Mutating an antibody Fv against ribosomal protein uL16

The starting design is an antibody Fv that sits on large ribosomal subunit protein uL16 of Burkholderia mallei, mainly through CDR-H2, CDR-L1 and CDR-L3. All structures and binding effects here are model predictions, so experiments might show something different.

Target: MLQPKRRKYRKEQKGRNTGIATRGNAVSFGEFGLKAVGRGRLTARQIEAARRAMTRHIKRGGRIWIRIFPDKPISQKPAEVRMGNGKGNPEYYVAEIQPGKMLYEMDGVSEELAREAFRLAAAKLPLKTTFIVRQLGA

Starting design: VH: QVQLVQSGAEVKKPGASVKVSCKAFGYTFTDYFIHWVRQAPGQGLEWVGWIKPKSGYTNYAQKFQGRVTMTRDTSISTAYMELSRLRSDDTAVYYCARYDSDRLVFDIWGQGTMVTVSS VL: DIQMTQSPSSVSASVGDRVTIACRASESFYNAVNWYQQRPGKAPQLLIYATSYLASGVPSRFSGSGSGTDFTLTINSLQPEDFATYYCQQLGLLTATFGGGTKLEIK

Structure prediction before any mutation:
């Protein structure tokens, strides 16, 4: 294959864009996690709203990690399609979420408190989630 | 082996523009964001913005919007930061840094590029 | 926007001393308080990530701790090569914020 106008063809490459998360799918920082079951986009606003709901509930009793980075701009052309025009940030950003992606982690609180905090956070998000406990002891 | 190598020092007059380059070695350039951070003499670190090399998407600190442009050339694994309408308080060392999204850190930093703005 | 406040702004200590540097965030966002070491004339280097994990090659005399909005970096048995400025960092959704730095001078 001299030049991969497709490499392994776009359909095979797109399989990961529609598949299940293979990275960031385990609890890595905290003791408890909120994992995506559904697929979709989370806006930066939704991510922040969920964070605030958790923080308000656990107050100063624990730590929260956000495992998703909303790096996809909406309503802005990529810089390479504009000649020397890097003005301003886009209107808003989203994170594209595949099933199995860890969204948040928490520790320093009881499992009961973590479950409730994550339930409140999930209510702010437009996709189904599940509660996860870290598998290994450290 | 993994490193970021930046272009050399620049001296500019107020009102001019400067473009700093940051070439990546030893890793797949398009897998990691590049952040830019500056440090005025004797001062702390100030975040300027990031570029996602795979897409070219950017986000800039509010202070720099309208004056900074971040670009990249994936064929030579190089990121660029251009700052226009320079003022004397833009005098600083400008760093590029690789963002590791798994650890949420800047794990590899360039050596820095001194930009001096003087009349 | 998250604001990061470090204290003290500078500290002098002797080789062998224990030094503690504080970092306070206006809000804990990603909860990934990182610490960077910057030796004079050099680029910053990652020292600690996720509050308490040492980066590769960092001596065990360094430790980090904290929760909520209050974090600390501790250096046990200070060595001459620890003369540097230390920065804490927290990420926002689309941004990064550094503390003002703490300059550690060895007596």
């Amino acid at each position: 294959m001299l030049q991969p106008k497709r490499r392994k063809y776009r359909k095979e490459q797109k399989g990961r864009n529609t598949g299940i998360a293979t990275r960031g799918n385990a609890v890595s920082f905290g003791e408890f996690g909120l994992k995506a079951v559904g697929r979709g986009r989370l806006t930066a606003r939704q991510i922040e709203a969920a964070r605030r709901a958790m923080t308000r509930h656990i107050k100063r009793g624990g730590r929260i990690w956000i495992r998703i980075f909303p790096d996809k701009p909406i309503s802005q052309k990529p810089a390479e399609v504009r000649m020397g025009n890097g003005k301003g940030n886009p209107e808003y950003y989203v994170a594209e979420i595949q099933p199995g992606k860890m969204l948040y982690e928490m520790d320093g609180v009881s499992e009961e408190l973590a479950r409730e905090a994550f339930r409140l956070a999930a209510a702010k998000l437009p996709l189904k989630t599940t509660f996860i406990v870290r598998q290994l002891g450290a | 082996q993994v490193q970021l190598v930046q272009s050399g020092a620049e001296v500019k007059k107020p009102g001019a523009s400067v473009k700093v380059s940051c070439k990546a070695f030893g890793y797949t350039f398009t897998d990691y964001f590049i952040h830019w951070v500056r440090q005025a003499p004797g001062q702390g670190l100030e975040w300027v913005g990031w570029i996602k090399p795979k897409s070219g998407y950017t986000n800039y600190a509010q202070k720099f919007q309208g004056r900074v442009t971040m670009t990249r050339d994936t064929s030579i694994s190089t990121a660029y930061m251009e700052l226009s309408r320079l003022r004397s308080d833009d005098t600083a060392v400008y760093y590029c840094a690789r963002y590791d999204s798994d650890r949420l850190v800047f794990d590899i930093w360039g050596q820095g590029t001194m930009v001096t703005v003087s009349s | 926007d998250i604001q990061m406040t470090q204290s003290p702004s500078s500290v002098s200590a002797s080789v062998g001393d224990r030094v503690t540097i504080a970092c306070r965030a206006s809000e804990s966002f990603y909860n990934a308080v990182n610490w960077y070491q910057q030796r004079p004339g050099k680029a910053p280097q990652l020292l600690i990530y996720a509050t308490s994990y040492l980066a590769s090659g960092v001596p065990s005399r360094f430790s980090g701790s904290g929760s909520g909005t209050d974090f600390t970096l501790t250096i046990n048995s200070l060595q001459p090569e620890d003369f540097a400025t230390y920065y804490c960092q927290q990420l926002g959704l689309l941004t990064a914020t550094f503390g003002g730095g703490t300059k550690l001078e060895i007596k």

Binder residues carry H: (heavy chain) or L: (light chain), and unprefixed residues are the target's. Numbering runs sequentially along each chain.

H:Phe33 rests on target Phe69 and Asp71, and H:Lys52 forms a salt bridge with that aspartate. H:Tyr57 lies against Lys72 and Pro73, while H:Trp50, H:Thr58 and H:Asn59 gather around Tyr93. L:Phe29 meets Glu48, Arg51 and Ile66, and L:Tyr30 also contacts Ile66. L:Leu93 covers Ala44, Ile47 and Pro70, and L:Leu94 spans Pro70 and Tyr93. Each candidate is made from and compared with the reference, the best design so far.

1. Does H:p.Phe33Ile + L:p.Leu94Ile damage the interface? Probably yes: predicted binding appears to suffer, and the reference stays. The mutations replace a ring on target Phe69 and Asp71 and reshape the side chain on Pro70 and Tyr93. The candidate cannot be placed reliably, so its contacts offer no explanation.

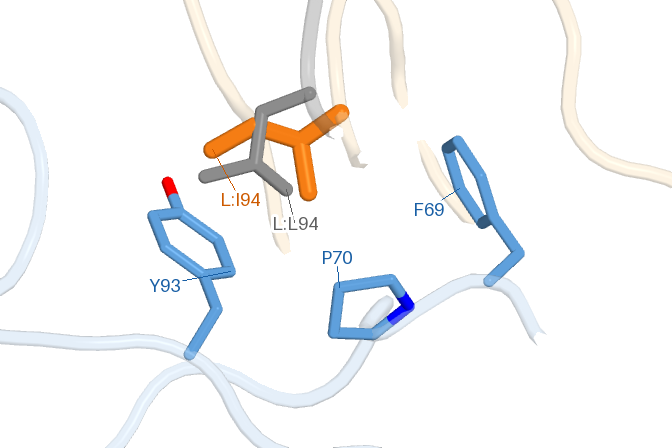
L:p.Leu94Ile, with the old side chain gray, the new one orange, and target Phe69, Pro70 and Tyr93 blue. Dashes in these pictures mark polar contacts in a single prediction; a bond that most other predictions lack is treated as absent in the text.

2. If we make H:p.Phe33Ile + L:p.Ala32Ser, do we lose affinity? Yes, predicted affinity probably falls, and neither mutation is kept. L:Ala32 in CDR-L1 has no stable contact to lose, and again no dependable pose emerges. The shared H:Ile33 may be unfavorable in this background, though neither candidate isolates it.

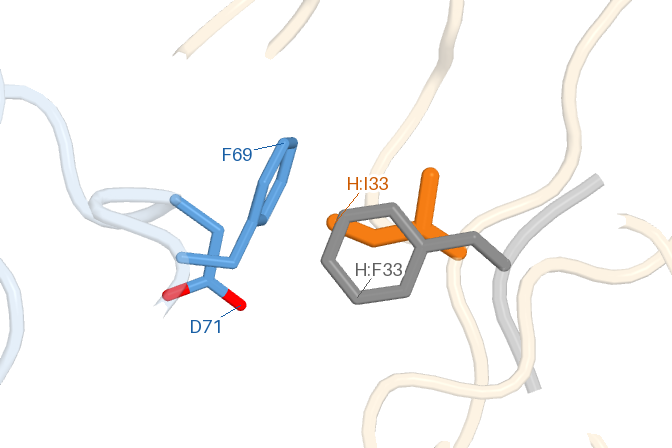
H:p.Phe33Ile beside target Phe69 and Asp71.

3. How would you characterise the binding outcome of H:p.Asp102Phe + L:p.Leu94Ile? Predicted binding is about unchanged, so the reference stands. In CDR-H3, an aspartate grazing target Phe29 becomes a ring against Ser28. L:Ile94 exchanges the leucine's Pro70 and Tyr93 contacts for a backbone hydrogen bond with Met1. The Fv sits differently, without evident advantage.

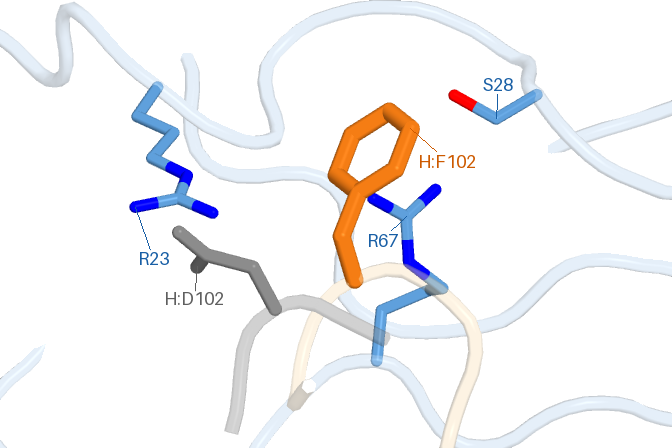
H:p.Asp102Phe with target Arg23, Ser28 and Arg67.

4. Can you tell whether H:p.Phe33Leu + L:p.Ala32Ser harms the interface? Modelled binding holds about level, and the pair is not adopted. The pose shifts, but H:Leu33 keeps target Phe69 and Asp71, while L:Ser32 finds no lasting partner. This CDR-H1 contact apparently does not require an aromatic ring.

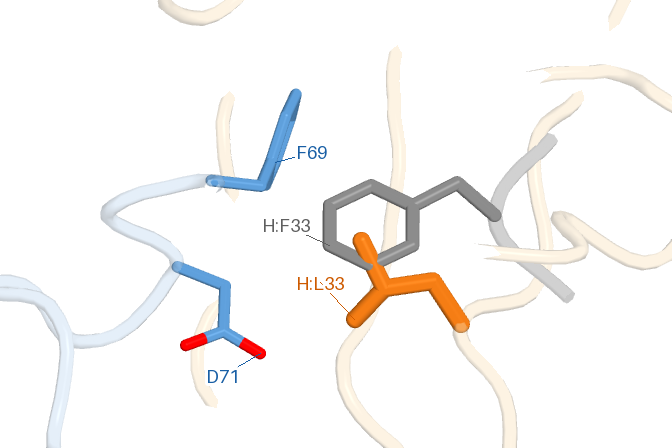
H:p.Phe33Leu beside target Phe69 and Asp71.

5. If we make H:p.Asp100Asn, do we lose affinity? No, we are predicted to gain it, and this becomes the reference. Neither side chain at this CDR-H3 position steadily touches the target, but H:Asp102 gains a salt bridge with Arg23 and H:Leu104 settles on Phe29. Removing a charge may help indirectly, by changing how the loop sits.

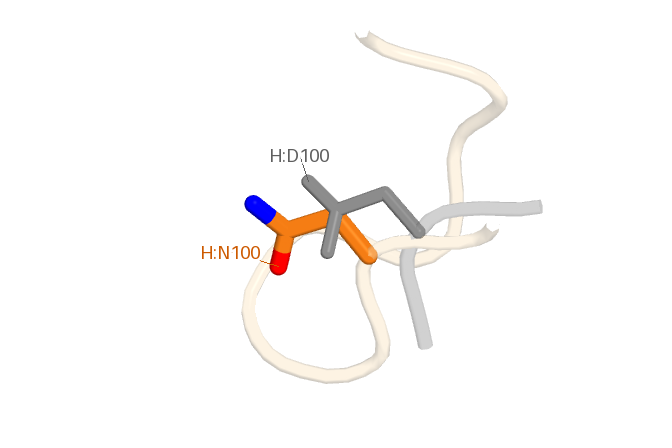
H:p.Asp100Asn, with no target residue near enough to draw.

6. What is the binding outcome of L:p.Tyr30Asp + L:p.Leu91Phe? Predicted binding improves, and both mutations carry forward. The tyrosine on target Ile66 gives way to an aspartate just brushing Arg63 and Ile64, while L:91 in CDR-L3 has no stable contact either way. The pose shifts, and L:Ser67 and L:Asp70 reach Arg60. A small acidic residue may suit this arginine-rich area, but this pair alone cannot assign credit.

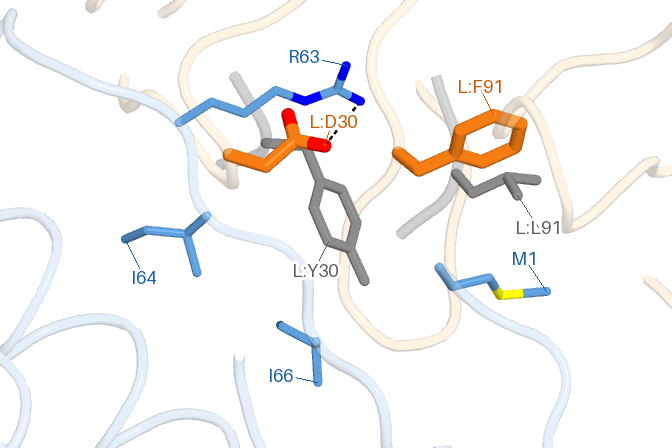
L:p.Tyr30Asp + L:p.Leu91Phe with target Met1, Arg63, Ile64 and Ile66.

7. Does H:p.Asn100Asp + L:p.Phe91Leu damage the interface? No, computed binding roughly holds, and the reference is retained. In a shifted pose, H:Asp100 skims target Arg23 and L:Leu91 engages Met1, where their predecessors lack steady contacts. These reversions leave L:Asp30 as the only difference from the start, suggesting that it can sustain the gain by itself.

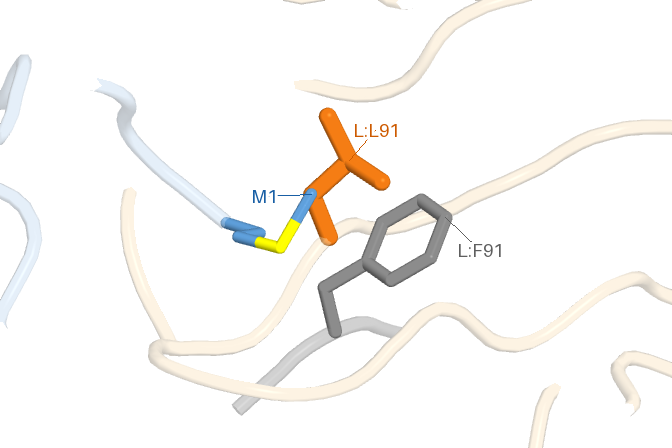
L:p.Phe91Leu beside target Met1.

8. With L:p.Asp30Tyr + L:p.Ala32Ser, do we lose affinity? Yes, predicted affinity falls, and the pair is dropped. Tyrosine regains target Ile66, but L:32 trades packing against Arg63 for a faint touch on Trp65, and L:Ser28 loses its backbone hydrogen bond to Arg51. Restoring the ring evidently does not make up for the other changes.

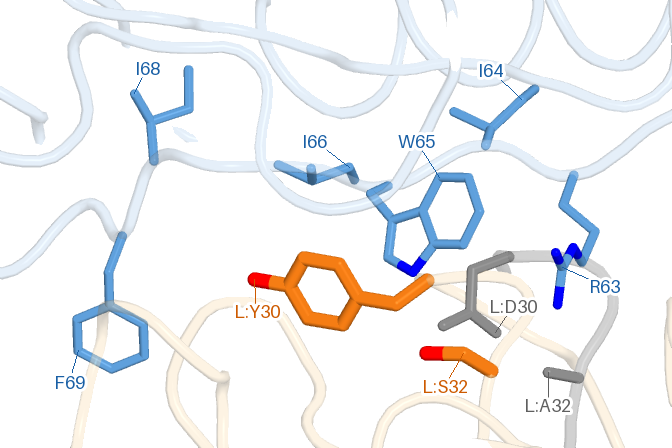
L:p.Asp30Tyr + L:p.Ala32Ser with target Arg63, Ile64, Trp65 and Ile66.

9. How would you characterise binding after L:p.Asp30Val + L:p.Leu93Phe? It is predicted to be severely impaired, so the reference stays. Valine removes the charge near target Arg63, and phenylalanine may be too bulky for the leucine's place on Ala44, Ile47 and Pro70. With two mutations and no trustworthy pose, the cause remains uncertain.

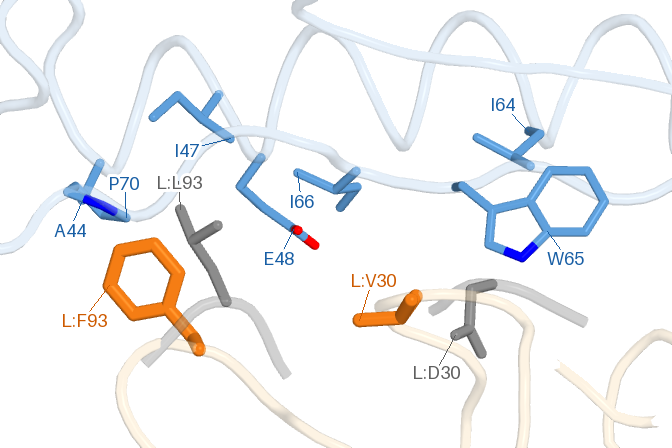
L:p.Asp30Val + L:p.Leu93Phe with target residues including Ala44, Ile47, Ile66 and Pro70.

10. Would L:p.Leu94Phe damage the interface? No, binding is expected to hold, though the mutation is not kept. The ring retains target Pro70 and Tyr93 and swaps Phe69 for Ala44. As the Fv shifts, H:Asp31 reaches Arg6 and Arg7 while hydrogen bonds to Asn89 disappear, perhaps an even trade.

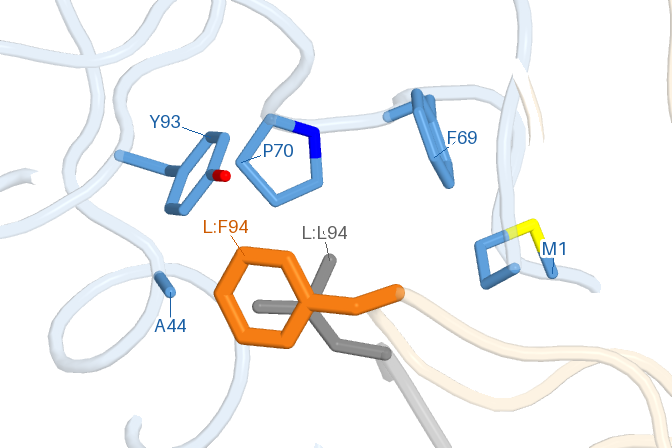
L:p.Leu94Phe with target Met1, Ala44, Phe69, Pro70 and Tyr93.

11. If we make L:p.Leu94Tyr, do we lose affinity? No, modelled affinity is about the same, and the reference stands. Tyrosine keeps target Phe69 and Pro70 but gives up Tyr93 as the pose moves. This site seems to accept larger side chains without rewarding them.

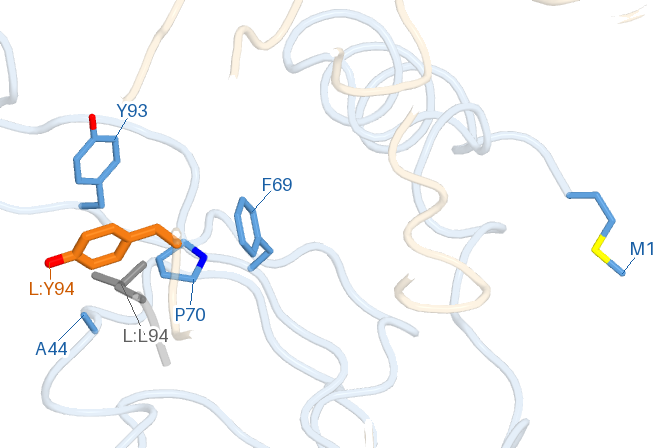
L:p.Leu94Tyr with target Met1, Ala44, Phe69, Pro70 and Tyr93.

12. What is the binding outcome of H:p.Phe33Ile alone? Predicted binding improves, giving a new reference. Local contacts do not explain it: phenylalanine rests on target Phe69, whereas isoleucine hardly reaches Asp71. The benefit may come from the shifted pose, in which H:Asp102 regains Arg23, L:Asp30 meets Ile66 and L:Asn31 pairs backbones with Ile64. Comparison with candidates 1 and 2 suggests that the surrounding sequence matters.

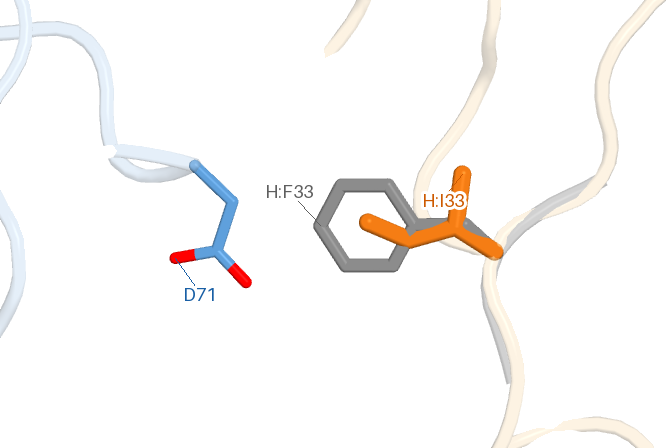
H:p.Phe33Ile near target Asp71, with the old binder laid onto the new pose.

13. Can you tell whether L:p.Asp30Tyr + L:p.Val33Pro harms the interface? Predicted binding suffers, and both are discarded. L:30 leaves target Ile66 to hydrogen-bond with Glu48 and lie against Arg51, while H:Trp50 and H:Thr58 lose Tyr93. L:33 makes no steady contact before or after, although proline could distort CDR-L1 by restricting its backbone.

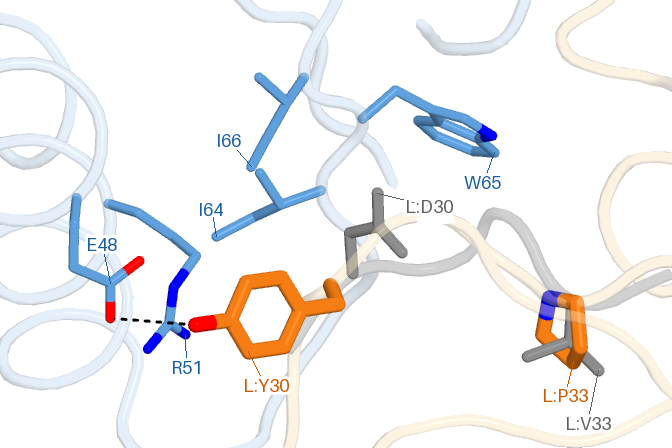
L:p.Asp30Tyr + L:p.Val33Pro with target Glu48, Arg51, Ile64, Trp65 and Ile66.

14. Does H:p.Tyr57His cost us affinity? Yes, computed affinity falls, so tyrosine stays. The smaller CDR-H2 ring keeps target Pro73 but loses Lys72, and H:Trp50 comes away from Tyr93. In this background, tyrosine's broader face may support the loop's packing better.

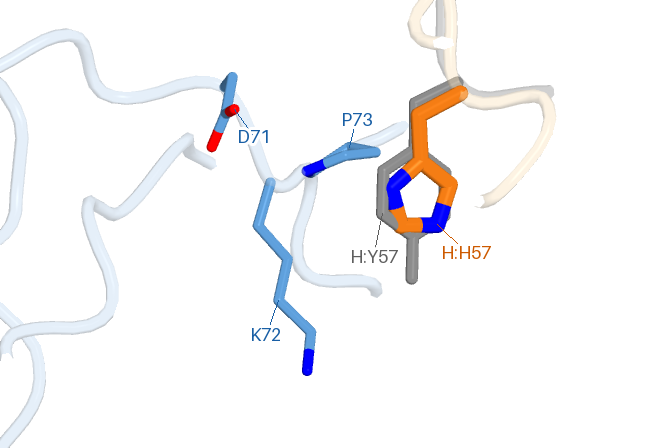
H:p.Tyr57His beside target Asp71, Lys72 and Pro73.

15. How would you characterise binding after L:p.Asp30Tyr alone? It is predicted to be greatly impaired, and aspartate is retained. Both side chains contact target Ile66, but H:Trp50 and H:Thr58 lose Tyr93, and Arg23 switches its salt bridge from H:Asp102 to H:Asp31. This isolates the preference for aspartate and suggests that size or charge here affects the heavy chain's fit too.

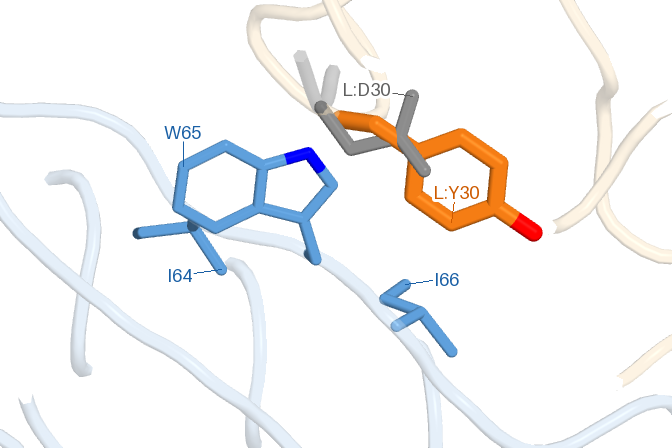
L:p.Asp30Tyr beside target Ile64, Trp65 and Ile66.

16. Does L:p.Ala32Ser + L:p.Leu94Ile damage the interface? No, it is predicted to benefit binding, and both join the reference. L:32 still only grazes target Trp65, and L:94 still covers Pro70 and Tyr93. Nearby, L:Asp30 gains Trp65 and L:Ser52 hydrogen-bonds to Arg63, which L:Ser67 releases. Subtle loop adjustment may be responsible, but neither mutation can be credited alone.

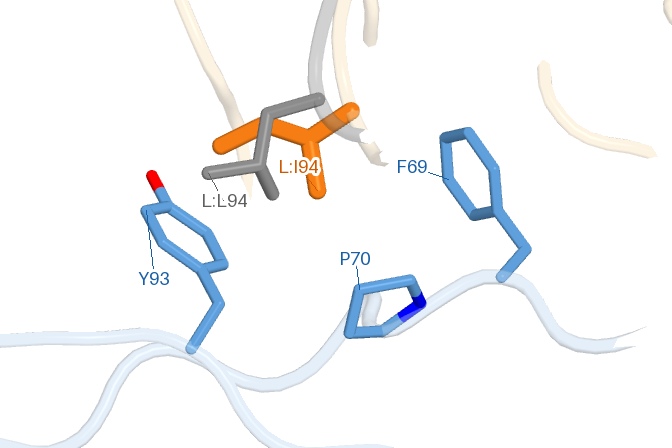
L:p.Leu94Ile beside target Phe69, Pro70 and Tyr93.

17. If we now make H:p.Tyr57His, do we lose affinity? No, predicted affinity is roughly kept, and the reference is unchanged. Histidine this time holds both target Lys72 and Pro73, as tyrosine does, and H:Arg72 gains a salt bridge with Glu12. Set beside candidate 14, this suggests that preserving the packing matters more than which ring provides it.

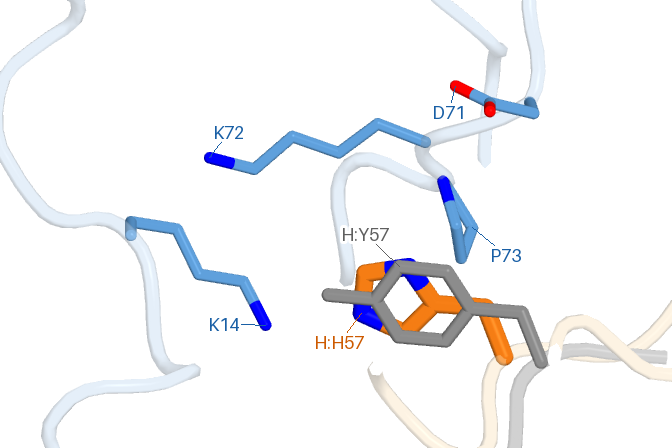
H:p.Tyr57His with target Lys14, Asp71, Lys72 and Pro73.

The best design overall is candidate 16, with a confidently modelled interface and far better predicted binding than the start. It carries H:p.Phe33Ile + H:p.Asp100Asn + L:p.Tyr30Asp + L:p.Ala32Ser + L:p.Leu91Phe + L:p.Leu94Ile.

Final design: VH: QVQLVQSGAEVKKPGASVKVSCKAFGYTFTDYIIHWVRQAPGQGLEWVGWIKPKSGYTNYAQKFQGRVTMTRDTSISTAYMELSRLRSDDTAVYYCARYNSDRLVFDIWGQGTMVTVSS VL: DIQMTQSPSSVSASVGDRVTIACRASESFDNSVNWYQQRPGKAPQLLIYATSYLASGVPSRFSGSGSGTDFTLTINSLQPEDFATYYCQQFGLITATFGGGTKLEIK

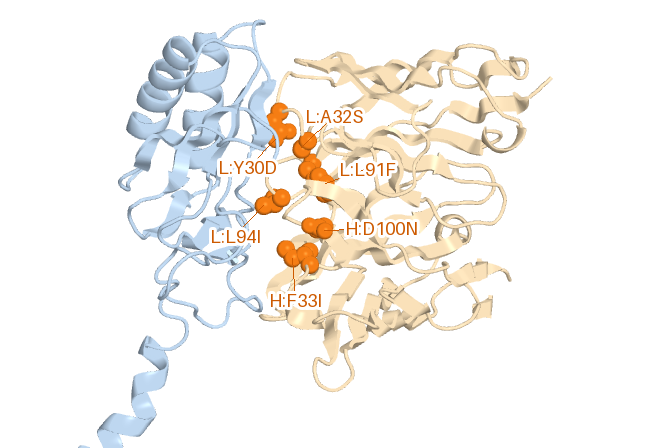
The final complex, with the target pale blue, the binder pale orange and side chains that differ from the start as orange spheres.

Against this target, the predictions favor a CDR-L1 lying close along the strand from Arg63 to Ile66. The clearest preference is for small, acidic L:Asp30, which in the final design contacts Trp65 and Ile66 and hydrogen-bonds to the Ile66 backbone. Beside it, L:Asn31 pairs with Ile64 and L:Phe29 covers Arg51 and Ile66. CDR-L3 supplies hydrophobic side chains: L:Leu93 on Ala44, Ile47, Ile66 and Pro70, and the more tolerant L:94 on Pro70 and Tyr93, where isoleucine is favored together with L:Ser32.

On the heavy chain, the favored design places aromatic H:Trp50 on target Tyr93 and a ring at H:57, most dependably tyrosine, across Lys72 and Pro73. It pairs H:Lys52 with Asp71 and H:Asp102 with Arg23, while hydrophobic H:Leu104 joins CDR-L2 around target Phe29. H:Ile33 helps in a background already carrying L:Asp30, L:Phe91 and H:Asn100. The predictions argue against restoring tyrosine at L:30, combining L:Val30 with L:Phe93, or loosening the hold of H:Trp50 on Tyr93.